Engineer: A phenylalanine juts from a helix beside a strand edge on our target, an SCP2 sterol-binding domain-containing protein from Chloroflexota.

The target sequence is: MSSDIDAKIRKLMANMPEAFNPDKAAGVDATIVYNLTGEGGSVWTSRIADGQCTVEEGETVENPTLKITMDAQDYVDMMAGRLDGMQAFMTGKIKVEGDIMLASRLMTFFS

The starting design, a 78-residue minibinder, is: HETLDEIMERYLELAKKYVEKYKEVKGEDNISEVMIFPLLEIDKNGEERPVVVVQIDDEEFLFEDDDSYEKHLDELEN

Here is the predicted structure of the unmutated complex.
């Protein structure tokens, strides 16, 4: 089992609140579950509300606004710029359950 | 027997065609931003289906079946 993928994911999640652009998410009140599958994978719950973004490990809400499922290595590659986000969407690497309109905007909330 | 990839490509082409029609009707100078998002949606039955979401400024248009283009075009022109 690769702890390298796990370590990278933990760093990405810890940095998510800092990458968040509150101007892009005005009026958003949502919970997002990131279901990162495969080797080194883990589950995370984020809350975006009141211009703030928080992240905690685990699936901590029963009825999230949105659940995103993606292979853990693919997620790491996408955040690092090695996997193009549009290509990931087109090849089915990103699966979405819930508010798909929010999913289409989500990437715009982060820089 | 059509694959998910083939359906996605068809919806993407229809989405692009709609954007061009939108520009013809609303005027290209009146549009600041266009984004097109192909997605695999997991429905309430747990089945994956392709969809395309088009964002034109503050408006969003869902392409989820073969009728979506004509529906959006009717709303745009009427």
């Amino acid at each position: 089992m690769s702890s390298d993928i796990d370590a990278k994911i933990r760093k990405l999640m810890a940095n998510m609140p800092e990458a968040f652009n509150p101007d892009k998410a005005a009026g958003v009140d949502a919970t997002i579950v990131y279901n990162l599958t495969g080797e080194g994978g883990s589950v995370w719950t984020s809350r975006i509300a009141d211009g703030q973004c928080t992240v905690e490990e685990g699936e901590t809400v029963e009825n999230p606004t949105l659940k995103i499922t993606m292979d853990a290595q693919d997620y790491v590659d996408m955040m690092a710029g090695r996997l193009d986000g549009m290509q990931a969407f087109m090849t089915g690497k990103i699966k979405v359950e819930g508010d798909i309109m929010l999913a289409s905007r989500l990437m715009t909330f982060f820089s | 027997h059509e694959t998910l990839d083939e359906i996605m490509e068809r919806y993407l082409e229809l989405a692009k065609k709609y954007v061009e029609k939108y520009k013809e009707v609303k005027g290209e100078d009146n549009i600041s931003e266009v984004m097109i998002f192909p997605l695999l949606e997991i429905d309430k039955n747990g089945e994956e289906r392709p969809v395309v979401v088009v964002q034109i400024d503050d408006e969003e248009f869902l392409f989820e079946d073969d009728d979506s283009y004509e529906k959006h075009l009717d709303e745009l022109e009427n």

How do they meet?

Analyst: All structures and binding effects here are computed, not measured. The binder's first strand pairs with the target's backbone at Val96 and touches that phenylalanine, Phe89. Its second and third strands reach the target helix carrying Ile100, Met101, Ser104 and Arg105.

Engineer: What's the binding verdict on L40A with E48D, in the binder's first and second strands?

Analyst: Unfavorable: weaker predicted binding. Leu40 originally touches target Gly92 and makes a backbone hydrogen bond with Val96, while Glu48 forms a salt bridge with target Lys95. Shorter side chains may weaken both attachments, but the mutant cannot be placed reliably, and neither substitution can be blamed alone.

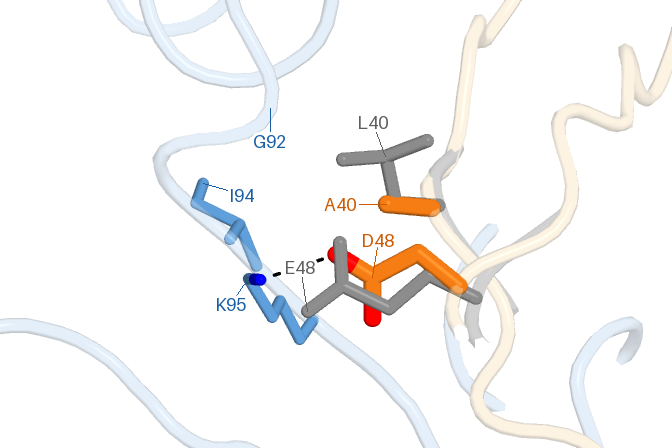
L40A and E48D, with old side chains gray, new ones orange, and target Gly92, Ile94 and Lys95 blue. Throughout, dashed lines are the polar contacts of just the one model drawn; the text counts only contacts that most of the models share.

Engineer: Is E60Q, in the third strand, favorable or unfavorable?

Analyst: Neither; it is predicted to be neutral. Gln60 gives up the salt bridge to target Arg105 but hydrogen-bonds to Ser104 and the Met101 backbone, while binder Gln55 loses its bond to Ser104. These changes may cancel.

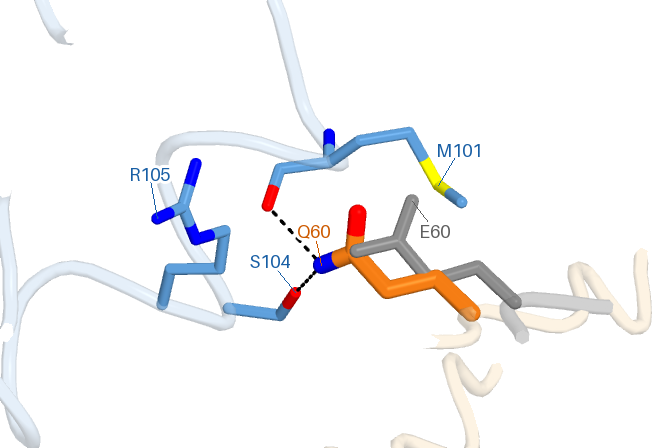
E60Q beside target Met101, Ser104 and Arg105.

Engineer: Does E41N, in the first strand, reduce the binder's hold?

Analyst: No, the modelled hold is about the same. Asparagine rests against target Ile100 as glutamate does, so a polar group still faces a hydrocarbon side chain.

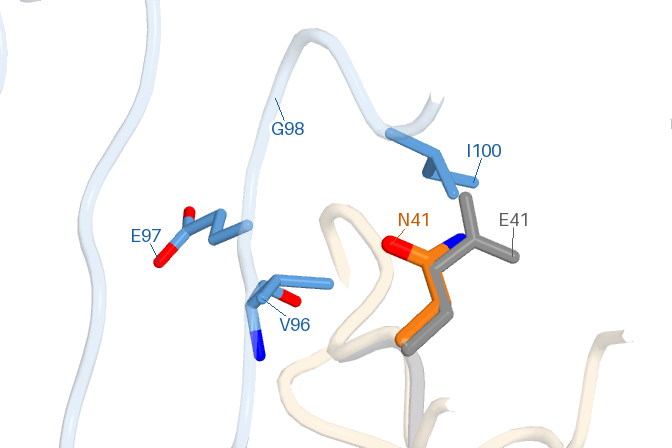
E41N with target Val96, Glu97, Gly98 and Ile100.

Engineer: After Q55M, in the second strand, does the binder attach better?

Analyst: No, it is predicted to attach about as before. Methionine trades the hydrogen bond with target Ser104 for packing against Ser104 and Arg105, apparently an even exchange.

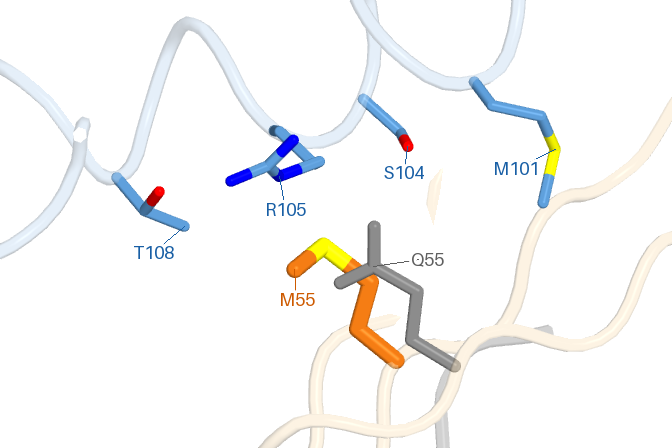
Q55M near target Met101, Ser104, Arg105 and Thr108.

Engineer: What's the verdict on F37N, in the first strand?

Analyst: No real change in computed binding. Asn37 keeps the contact with target Ser104 and adds a hydrogen bond to its backbone, which may offset losing the ring and binder Gln55's bond to that serine.

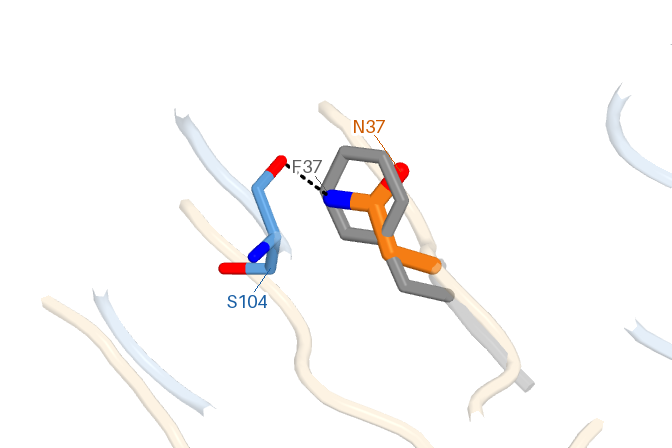
F37N beside target Ser104.

Engineer: Is I42M, further along that strand, favorable or unfavorable?

Analyst: It looks neutral in the prediction. Packing against target Lys95 goes, but the backbone hydrogen bond to Val96, which either residue can supply, remains.

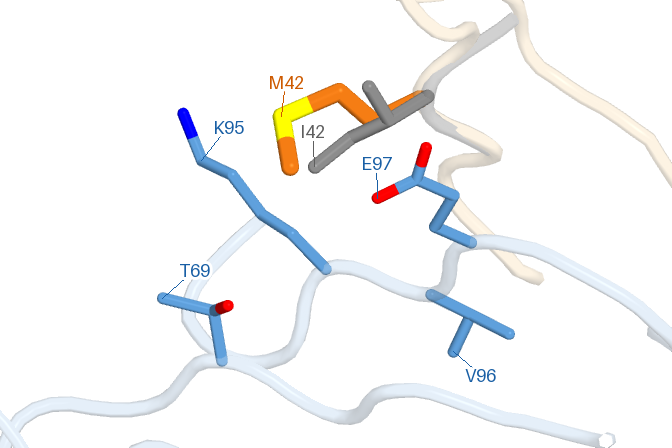
I42M with target Thr69, Lys95, Val96 and Glu97.

Engineer: Does Q55K loosen the hold?

Analyst: No, the expected hold is essentially unaffected. Lysine loses the hydrogen bond to target Ser104 and puts a positive charge near Arg105. Both sound costly, so this position seems tolerant.

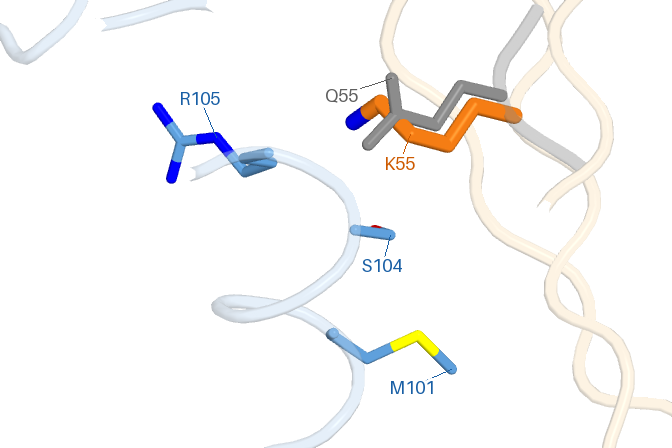
Q55K near target Met101, Ser104 and Arg105.

Engineer: Does the binder attach better with E9S, in its first helix?

Analyst: No, predicted attachment is much as before. Neither glutamate nor serine makes lasting contact with the target.

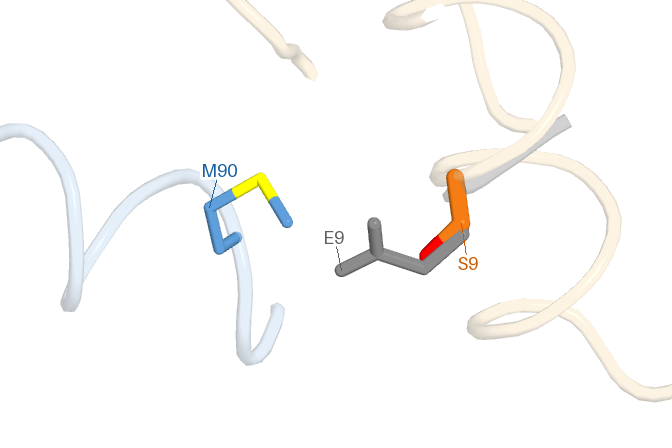
E9S with target Met90.

Engineer: What's the binding verdict on E41L?

Analyst: Favorable: far stronger predicted binding, and this mutant becomes the working design. Leu41 touches target Ile100, as glutamate does, but now two hydrophobic side chains meet. Since uncharged asparagine makes no difference here, the gain probably reflects hydrophobic packing more than charge removal.

Neighboring contacts also rearrange. Binder Asp5 gains a salt bridge to target Lys93, and binder Met8 reaches Phe89. Binder Pro38 trades target Met90 for Gly85, while Leu39 leaves Phe89 and Leu40 leaves Gly92.

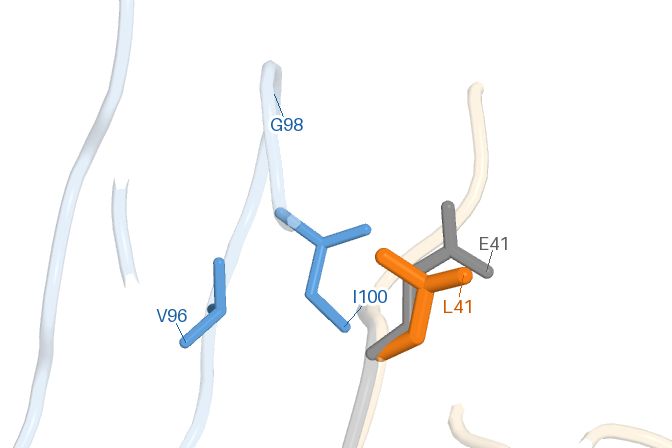
E41L beside target Val96, Gly98 and Ile100.

Engineer: Is adding L39F, in the same strand, favorable or unfavorable?

Analyst: Favorable in the prediction, so it joins E41L in the working design. Before the substitution, Leu39 lies against target Ile94, Val96 and Ile100. Phe39 lies against Ile94, Val96 and Ala103. The larger ring plausibly fills the hydrophobic space between the target's strand and helix more completely.

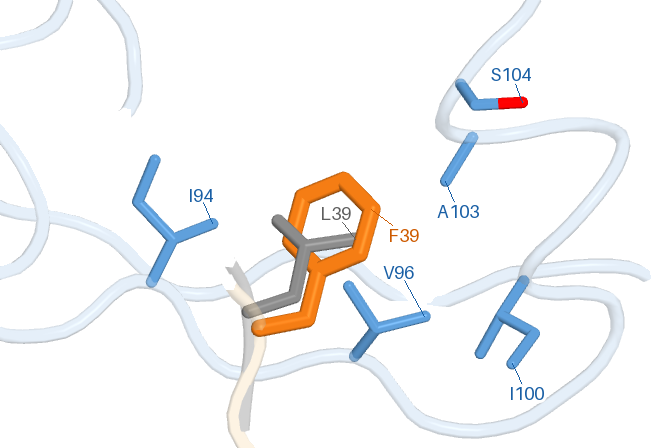
L39F among target Ile94, Val96, Ile100, Ala103 and Ser104.

Engineer: Does L62V, in the third strand, reduce the hold?

Analyst: No, the computed hold is similar. Valine keeps target Met101 but no longer reaches Ile100. Binder Val51 picks up that contact, perhaps compensating. The working design retains Leu62.

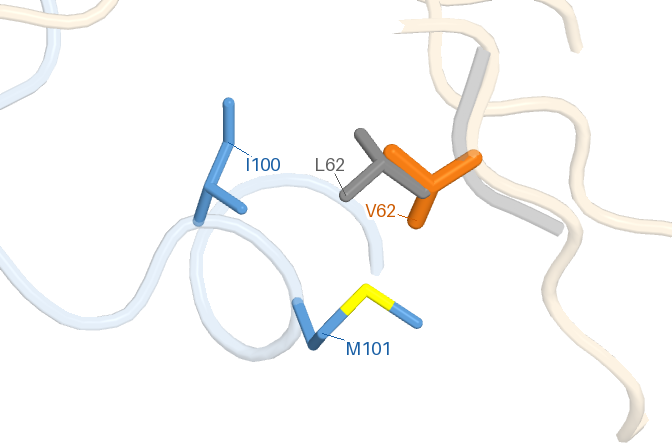
L62V beside target Ile100 and Met101.

Engineer: After F39S, does the binder attach better?

Analyst: No, it is predicted to attach far less well, and no dependable bound arrangement emerges. Small, polar serine presumably cannot replace the ring against target Ile94, Val96 and Ala103. The order here, phenylalanine over leucine and far over serine, suggests a need for hydrophobic bulk.

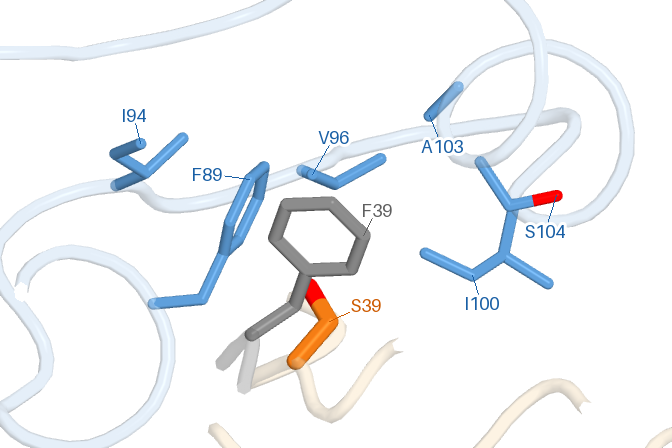
F39S among target Phe89, Ile94, Val96, Ile100, Ala103 and Ser104.

Engineer: What's the verdict on E70D, in the second helix?

Analyst: Indifferent: no real change in predicted binding. The side chain shortens and keeps its charge, and neither version steadily touches the target.

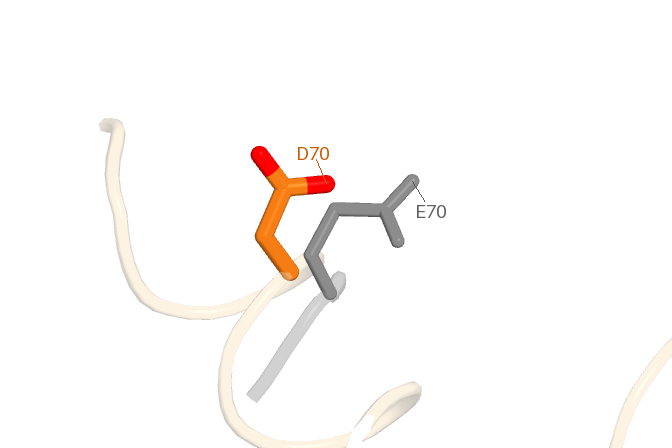
E70D, with no target residue close enough to draw.

Engineer: Are M8E, in the first helix, and E60W together favorable or unfavorable?

Analyst: Strongly unfavorable for modelled binding. Met8's contact with target Phe89 gives way to a salt bridge from Glu8 to Lys93. Trp60 keeps target Met101 and Arg105 and spreads onto Ser104 and Thr108. The binder shifts, with its Leu40 losing Phe89 and its Leu62 losing Met101. The new contacts may not repay the lost hydrophobic packing, though either substitution, or both, could be responsible.

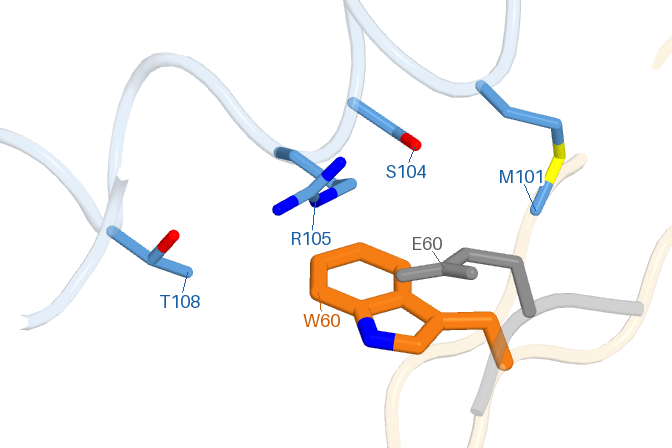
E60W with target Met101, Ser104, Arg105 and Thr108.

Engineer: Does P38Y, in the first strand, reduce the hold?

Analyst: Yes, the predicted hold is reduced. Proline nestles against target Gly85, Met86 and Phe89, whereas tyrosine touches Lys93 and makes a backbone hydrogen bond with Ile94. The binder moves and gains a salt bridge from its Glu33 to target Arg82, but its Met8 and Leu40 leave Phe89, and its Glu48 leaves Lys95. Compact proline probably fits that target helix better.

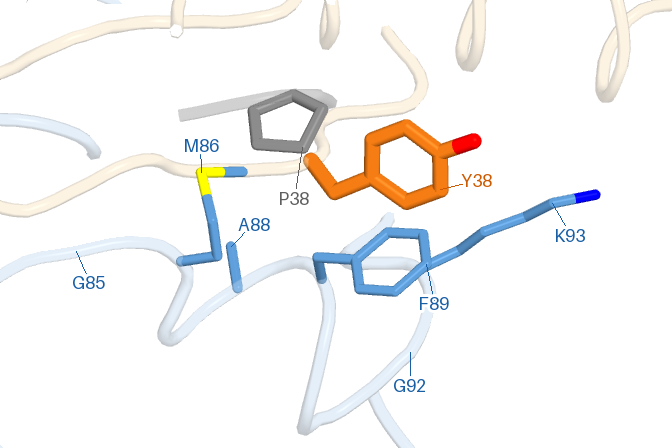
P38Y near target Gly85, Met86, Ala88, Phe89, Gly92 and Lys93.

Engineer: Does the binder attach better with Y18F, in the first helix?

Analyst: No, it is expected to attach about as before. The ring has no persistent target contact with or without its hydroxyl.

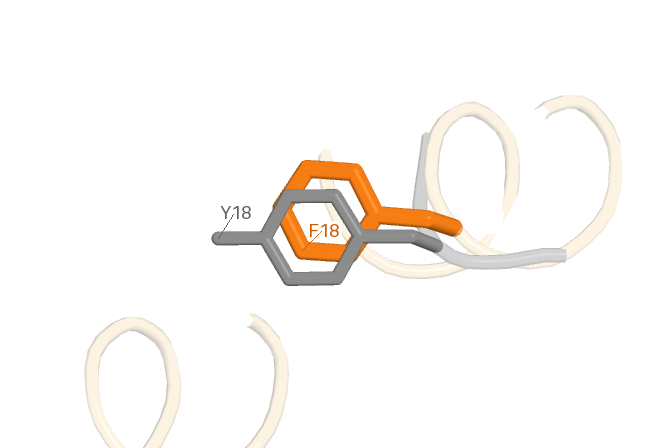
Y18F, with no target residue close enough to draw.

Engineer: What's the binding verdict on D29E, in a loop, together with Q55L?

Analyst: Favorable: stronger predicted binding, and both enter the working design. Residue 29 has no steady target contact in either form, and Leu55 lies against target Arg105 as glutamine does. Elsewhere, binder Ile36, Phe39 and Val51 gain contacts with target Met86, Ser104 and Ile100, respectively. Leucine might suit arginine's hydrocarbon stem, but methionine here is neutral in the starting design, so hydrophobicity alone is a doubtful explanation. The credit stays with the pair.

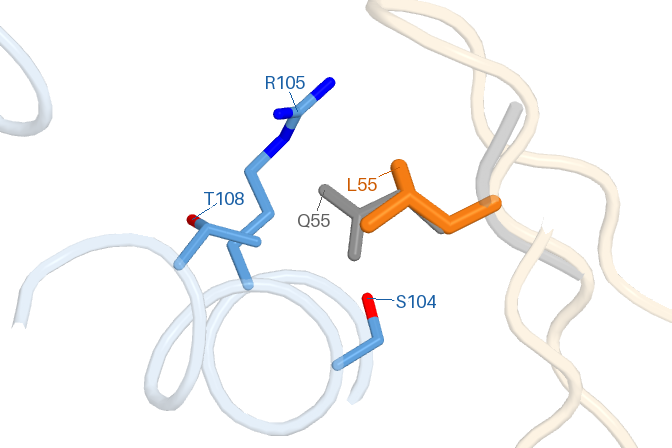
Q55L beside target Ser104, Arg105 and Thr108.

Engineer: Which design comes out best overall?

Analyst: The one carrying D29E, L39F, E41L and Q55L. It is predicted to bind far better than the start, and its interface is modelled with confidence.

Its sequence is: HETLDEIMERYLELAKKYVEKYKEVKGEENISEVMIFPFLLIDKNGEERPVVVVLIDDEEFLFEDDDSYEKHLDELEN

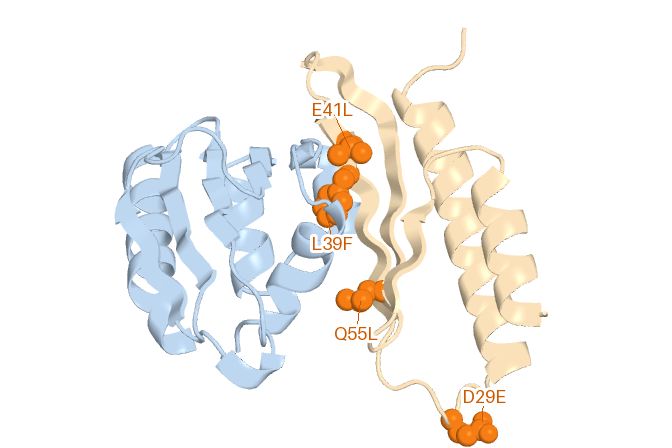
The whole final complex, with the target pale blue, the binder pale orange, and side chains that differ from the start as orange spheres.

Engineer: What does this target want from a binder?

Analyst: The predictions favor a strand that pairs with the target's strand edge, here through backbone bonds from binder Leu40 and Ile42 to target Ile94 and Val96, and that presents hydrophobic side chains alongside. The clearest preferences are an aromatic ring at binder position 39, among target Ile94, Val96, Ile100 and Ala103, and leucine at 41, against Ile100. They also favor compact Pro38 against target Gly85, Met86 and Phe89.

Binder Met8 and Leu40 on target Phe89, and Glu48's salt bridge to target Lys95, look worth keeping, as does Leu55 with Glu29, though that evidence comes from paired substitutions. Binder positions 37, 42, 55, 60 and 62 tolerate the single substitutions tried.

The predictions argue against polar residues at 39 or 41, a bulky ring at 38, shortening 40 and 48 together, and combining a charge at 8 with tryptophan at 60. Here, a new hydrogen bond or salt bridge seems a poor trade for well-fitted hydrophobic packing.